Binding a charged and aromatic surface on a bacterial cupin

How can a small protein grip a surface made mostly of loops, where aromatic rings lie among acidic and basic side chains? Covering the rings releases water, but any charge or backbone group buried with them needs a new partner. This is the problem posed by our target, a bacterial cupin domain-containing protein, and the binder is a helical miniprotein of 82 residues. The structures here, and every effect on binding, come from computational prediction rather than measurement.

Target sequence: MTPPVTNLFAPASGVDSERETFHPLLESPHVKLEHIISRGQSSPPDFWYDQKEDEWVLLLRGGATLEFADGGMVELHSGDHLTIPKHVRHRVHRTSEDAIWLALFLKV

Starting binder: QKFSEKALNKLRKLGVSDESVLKLFEREKKRLKENGIIPEDDDENDDELLLRFLDFYEEARQPGRTRSPQGFYDGFVEFLQQ

Predicted starting complex, target first:
Amino acid sequence: MTPPVTNLFAPASGVDSERETFHPLLESPHVKLEHIISRGQSSPPDFWYDQKEDEWVLLLRGGATLEFADGGMVELHSGDHLTIPKHVRHRVHRTSEDAIWLALFLKV
Amino acid sequence: QKFSEKALNKLRKLGVSDESVLKLFEREKKRLKENGIIPEDDDENDDELLLRFLDFYEEARQPGRTRSPQGFYDGFVEFLQQ
């Protein structure tokens, strides 16, 4: 059986969805890799992520703003990436209508 | 509207402003009432509701399908129905 080939920039349906779309690409005991499509969504007011795993995140397309609990605001453009260490509190302040992300979580 | 020590301890362990988390809880509770999920004047169960909310919040703090206001509310409603 030939492994399937997919394109992360392929058009996504979801015009009638108010939620981000998450697609697992790879998972092993050591890593989880997700493809994420945002369509203007942002974190709820007063909500903060506090993750058990380090996360490397890359914005493949569009724009986004991450907010950190210490007051830091990080603007991301296409091609930008960063690592958010575990337990570093953050939230998604803004995403563009066409944002595509890759997120890699480093397990134990 | 006093919460139990169990609920207050769990709230403190989250490590983000207690007021921030409680604001979110009150906002979601108001939505539950407006949508008929809980009775309008059912404050007697606030401690248990807060305990359930805090369990949900801990789960939601991991990345996932709750990354929008509507997704967060829908997730909490689903959590309560388990």

Each design is made from the best one so far, called the reference, and compared with it. Mutations always refer to the binder.

Design 1 combines A60H and Q62K in helix 3. A60 rests on target F47, while Q62 lies against target Q51 and K52 and hydrogen-bonds to the backbone of D50 and K52. The pair is computed to be unfavorable. No reliable binding geometry emerges, and the two effects cannot be separated.

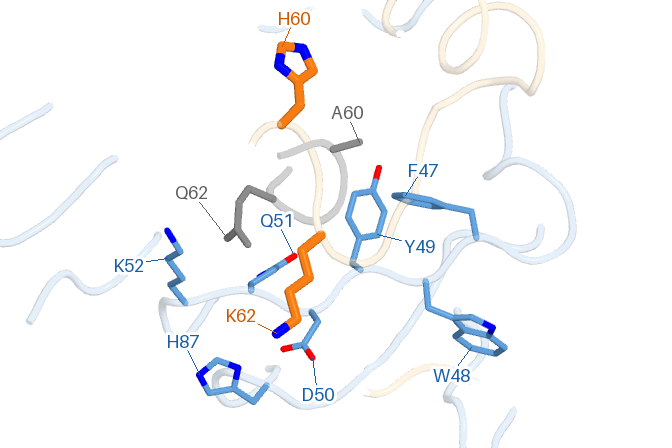
A60H and Q62K overlaid on the reference pose near target F47, D50 and K52, with old side chains gray, new ones orange and target residues blue. Here and below, any dashes link polar atoms that lie close in one sampled model; the description keeps to bonds found in a majority of the models.

Design 2 makes R27W and R61Y. R27, in helix 2, forms a salt bridge with target D46. R61, in helix 3, lies on target Y49 and holds D50 through both charge and backbone. The change is predicted to impair binding severely. The binder's placement becomes uncertain, plausibly because aromatic rings cannot replace the charge pairing.

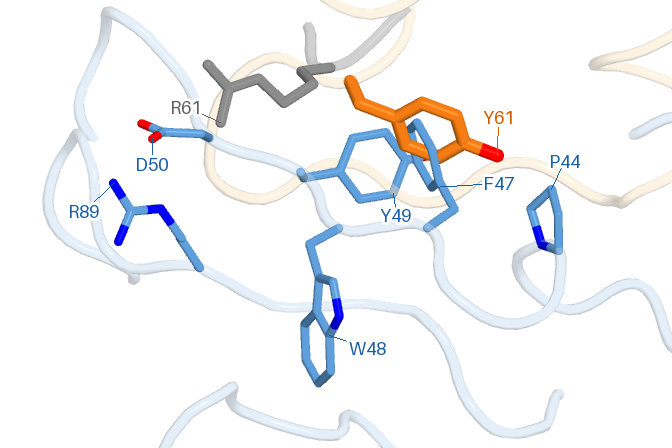
R61Y overlaid on the reference pose, near target Y49, D50 and R89.

Design 3 makes E44D at a loop position with no lasting target contact. It comes out level in the prediction and is not kept. The shorter acid also stays off the target, although a few contacts shift elsewhere.

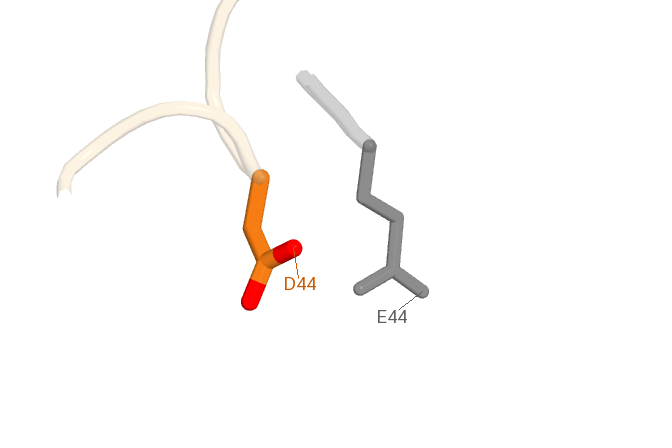
E44D, with no target residue near enough to draw.

Design 4 pairs L24F in helix 2 with Y57R in helix 3. Both original residues press on target F47, and Y57 hydrogen-bonds to the backbone of target W48. This is expected to be a much weaker binder. It has no dependable pose, so disrupted packing around F47 is only an inference.

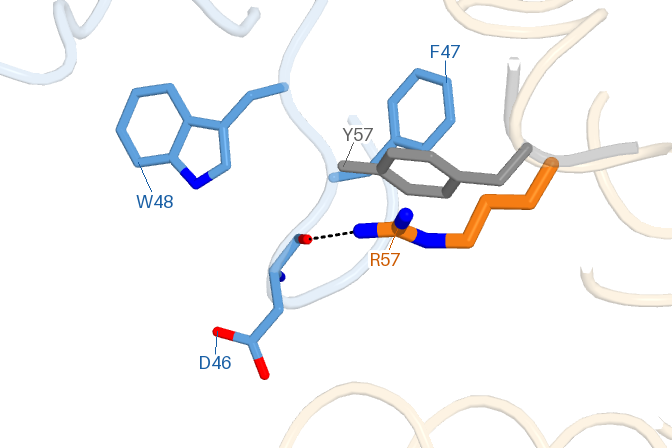
Y57R beside target D46, F47 and W48.

Design 5 makes A60F alone, enlarging the methyl group that meets target F47. It comes out behind in the prediction, and the complex cannot be placed with confidence. Together with design 1, this suggests little room for a ring here.

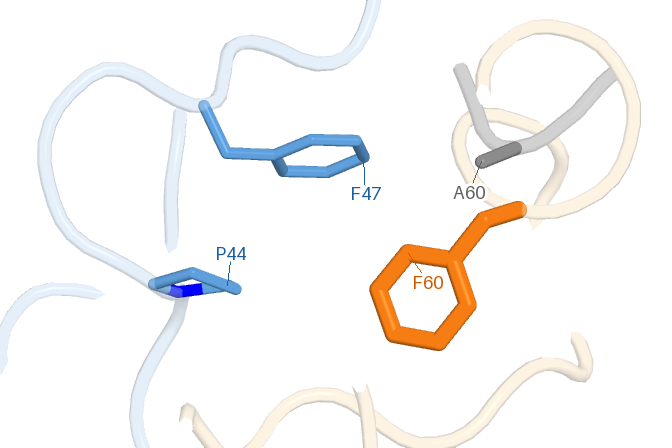
A60F beside target P44 and F47.

Design 6 joins R61Y with Q62S, changing the neighbors that hold the target stretch from Y49 to K52. It is computed to be strongly unfavorable, with no trustworthy geometry. Both designs containing R61Y fare badly, which casts suspicion on it without isolating it.

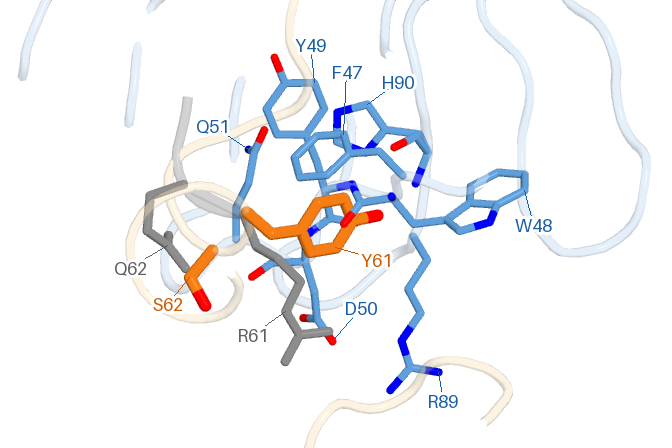
R61Y and Q62S overlaid on the reference pose, near target Y49, D50 and Q51.

Design 7 makes K23R in helix 2, where lysine only grazes target D46. The mutation is predicted to improve binding and enters the reference. Arginine lies against D46 and forms a salt bridge, probably because its longer reach and broad guanidinium group suit the carboxylate. Elsewhere, binder R67 loses its salt bridge to target E20.

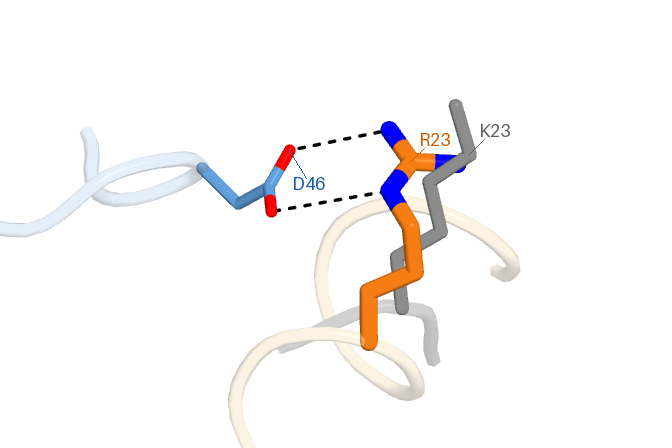
K23R beside target D46.

Design 8 makes R61H, replacing the arginine that covers target Y49 and pairs with D50. It comes out far behind in the prediction. Histidine still touches both residues but lacks the salt bridge, and binder Q62 loses its hydrogen bonds to the target backbone. New contacts from binder R65 and T66 apparently cannot compensate.

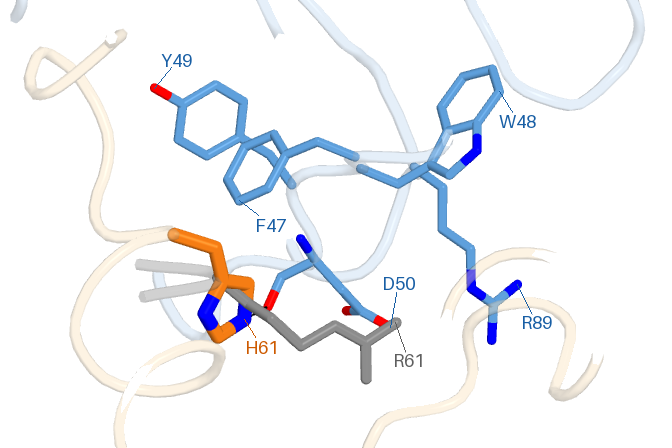
R61H among target Y49, D50 and R89.

Design 9 makes G15W in a loop whose glycine backbone hydrogen-bonds to target R89. It is computed to be unfavorable. Tryptophan keeps that bond and adds packing on R89, so the contacts do not explain the result. The loop may prefer a conformation that glycine adopts more easily.

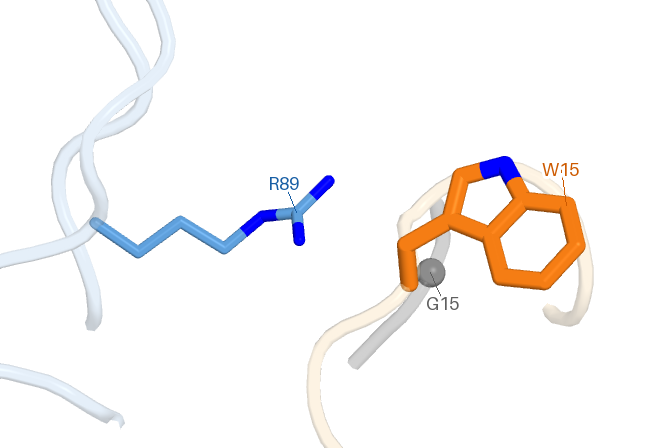
G15W beside target R89.

Design 10 combines R61S, at the partner of target Y49 and D50, with Q81K, at a helix 4 position off the interface. It is expected to be a weaker binder. Serine touches target F47 and Y49 but gives up D50, while K81 finds no steady partner. Losing D50 may be the cost, along with a lost salt bridge between binder D74 and target R19.

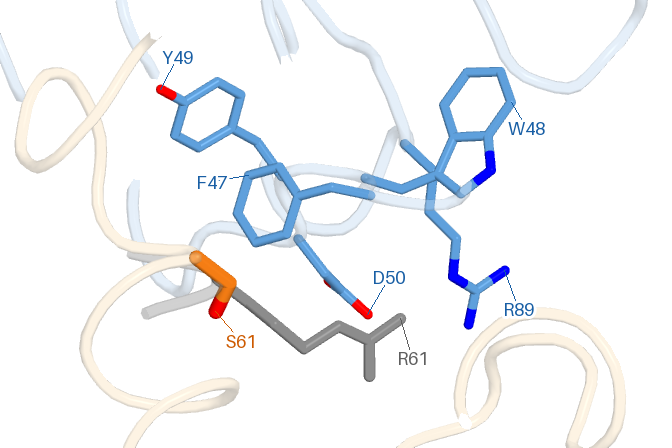
R61S near target F47, Y49 and D50.

Design 11 places G64F and R67W in the loop after helix 3. G64 brushes target F22, and R67 lies against target E20 and F22. The pair is predicted to impair binding greatly. F64 now reaches target K32, E34 and F105, and W67 moves to target Y49. Covering charged groups with a ring or straining the loop could be responsible.

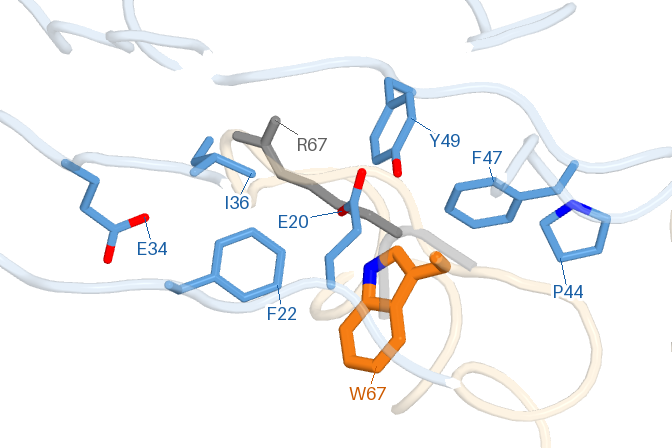
R67W among target E20, F22 and Y49.

Design 12 makes L24M and Q70I. L24 sits against target D46 and F47, while Q70, in helix 4, skims target E18 and R19. Predicted binding is essentially unchanged, and the reference stays. Methionine extends to target P44 and isoleucine rests on E18, but binder F72 leaves P44, so gains and losses may cancel.

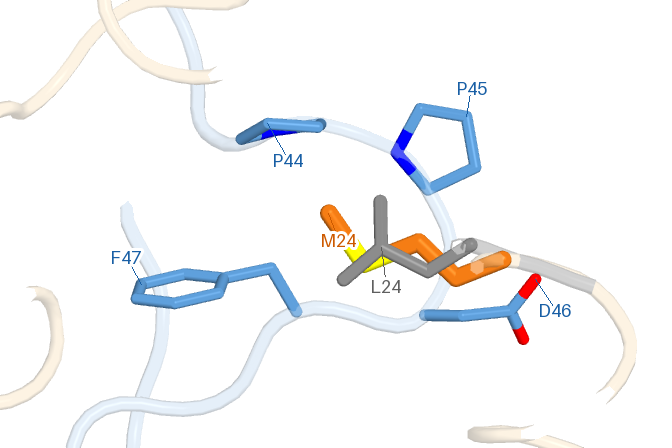
L24M near target P44, D46 and F47.

Design 13 combines G15W, at the backbone contact with target R89, and S20N, at a helix 2 serine that lightly touches target D46 in this reference. It comes out behind in the prediction. Tryptophan lies on R89 without the hydrogen bond, and asparagine adds no contact. This agrees with the result for G15W alone.

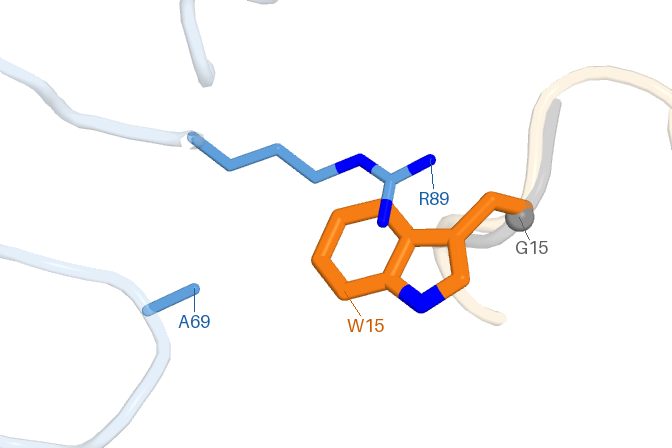
G15W near target A69 and R89.

Design 14 pairs R61S with P63K. R61 holds target Y49 and D50 but sits near the like charge of target R89, and the loop residue P63 rests on target Q51 and F105. The pair is computed to be favorable, and both mutations join the reference. Serine meets target F47 and Y49, this time keeping the backbone hydrogen bond to D50, while K63 makes only glancing contacts. Perhaps removing proline lets the backbone settle around serine, which also avoids repulsion from R89.

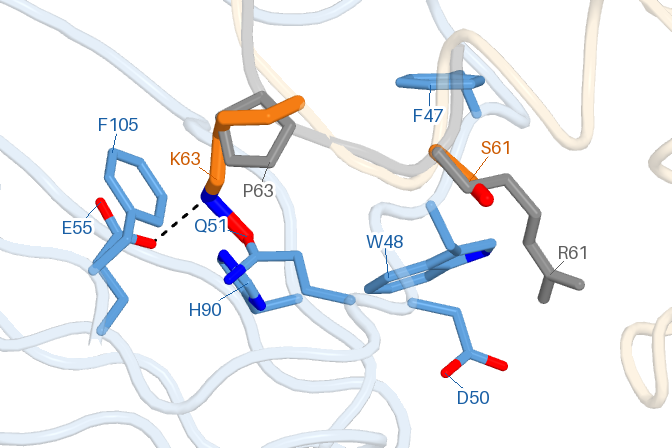
R61S and P63K near target F47, D50, Q51 and F105.

Design 15 makes Q81K alone, at a glutamine with no persistent target contact. It is computed to be neutral and is not carried forward. Lysine also stays unengaged, which points to R61S, with P63 still present, as the likely liability in design 10.

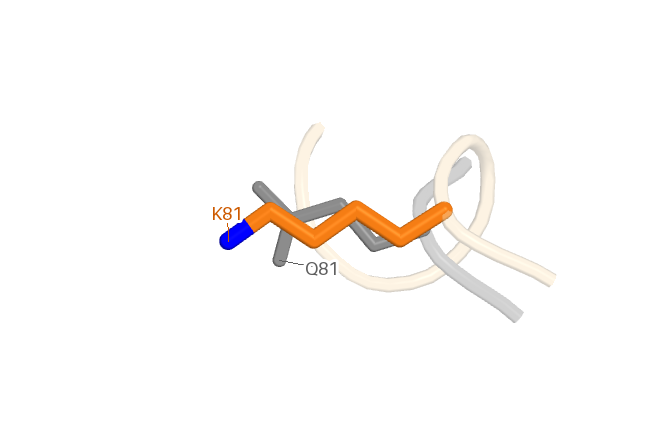
Q81K, with no target residue within drawing distance.

Design 16 makes R67V and Q70V. In this reference, R67 only skims target E20, S42, S43 and Y49, and Q70 lies on target E18. The prediction is about even, so neither is kept. V67 packs against Y49 and bonds to it through its backbone, while V70 touches target E18 and R19. Both positions appear to tolerate a small branched side chain.

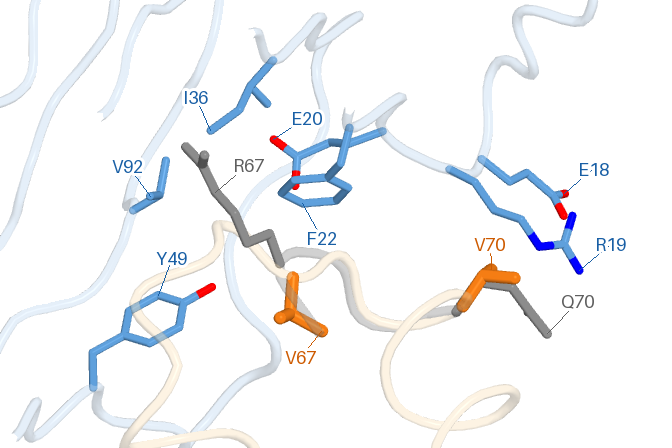
R67V and Q70V near target E18, R19, E20 and Y49.

Design 17 makes L11A in helix 1 and I37V in a loop, neither at a position in steady contact with the target. It is predicted to improve binding and becomes the reference. The smaller residues also stay off the interface. Binder S20 gains a hydrogen bond to target D46, and the backbone bond to target R89 passes from binder L14 to K13. Subtle repacking of the binder is possible, but the contacts neither explain the gain nor assign it to one mutation.

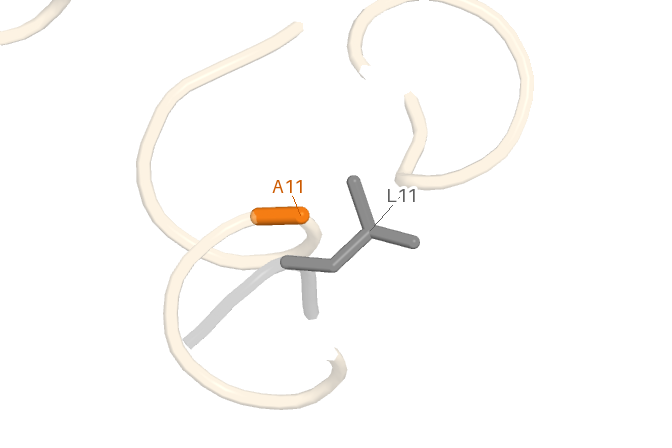
L11A, with no target residue close enough to show.

Design 17 is the best overall and is expected to be a much stronger binder than the start, with a confidently modelled interface. It carries L11A, K23R, I37V, R61S and P63K.

Final binder: QKFSEKALNKARKLGVSDESVLRLFEREKKRLKENGVIPEDDDENDDELLLRFLDFYEEASQKGRTRSPQGFYDGFVEFLQQ

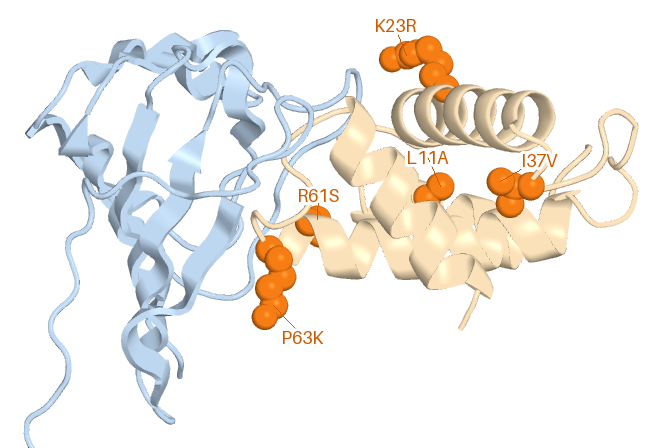
The final complex, with the target pale blue, the binder pale orange and side chains that differ from the start as orange spheres.

The predictions favor a binder that surrounds target F47 with fitted hydrophobic groups: leucine or methionine at binder position 24, aromatic Y57 and F72, and a small alanine at 60. Beside this patch, they favor arginines at binder positions 23 and 27 to pair with target D46. Binder position 61 does best when it touches target Y49 and keeps a backbone-to-backbone hydrogen bond with D50, as arginine does, or better, serine accompanied by P63K. At the rim of the final model, binder Q62 rests on target K52, while binder R65, R67 and D74 pair with target E34, E55 and R19 respectively, though position 67 tolerates valine in an earlier background.

The predictions argue against adding bulk simply to add contact. Tryptophan at binder position 15, phenylalanine at 60 and histidine at 61 are each computed to be unfavorable alone, and new rings at 24, 27, 64 and 67 appear only in pairs that come out far behind.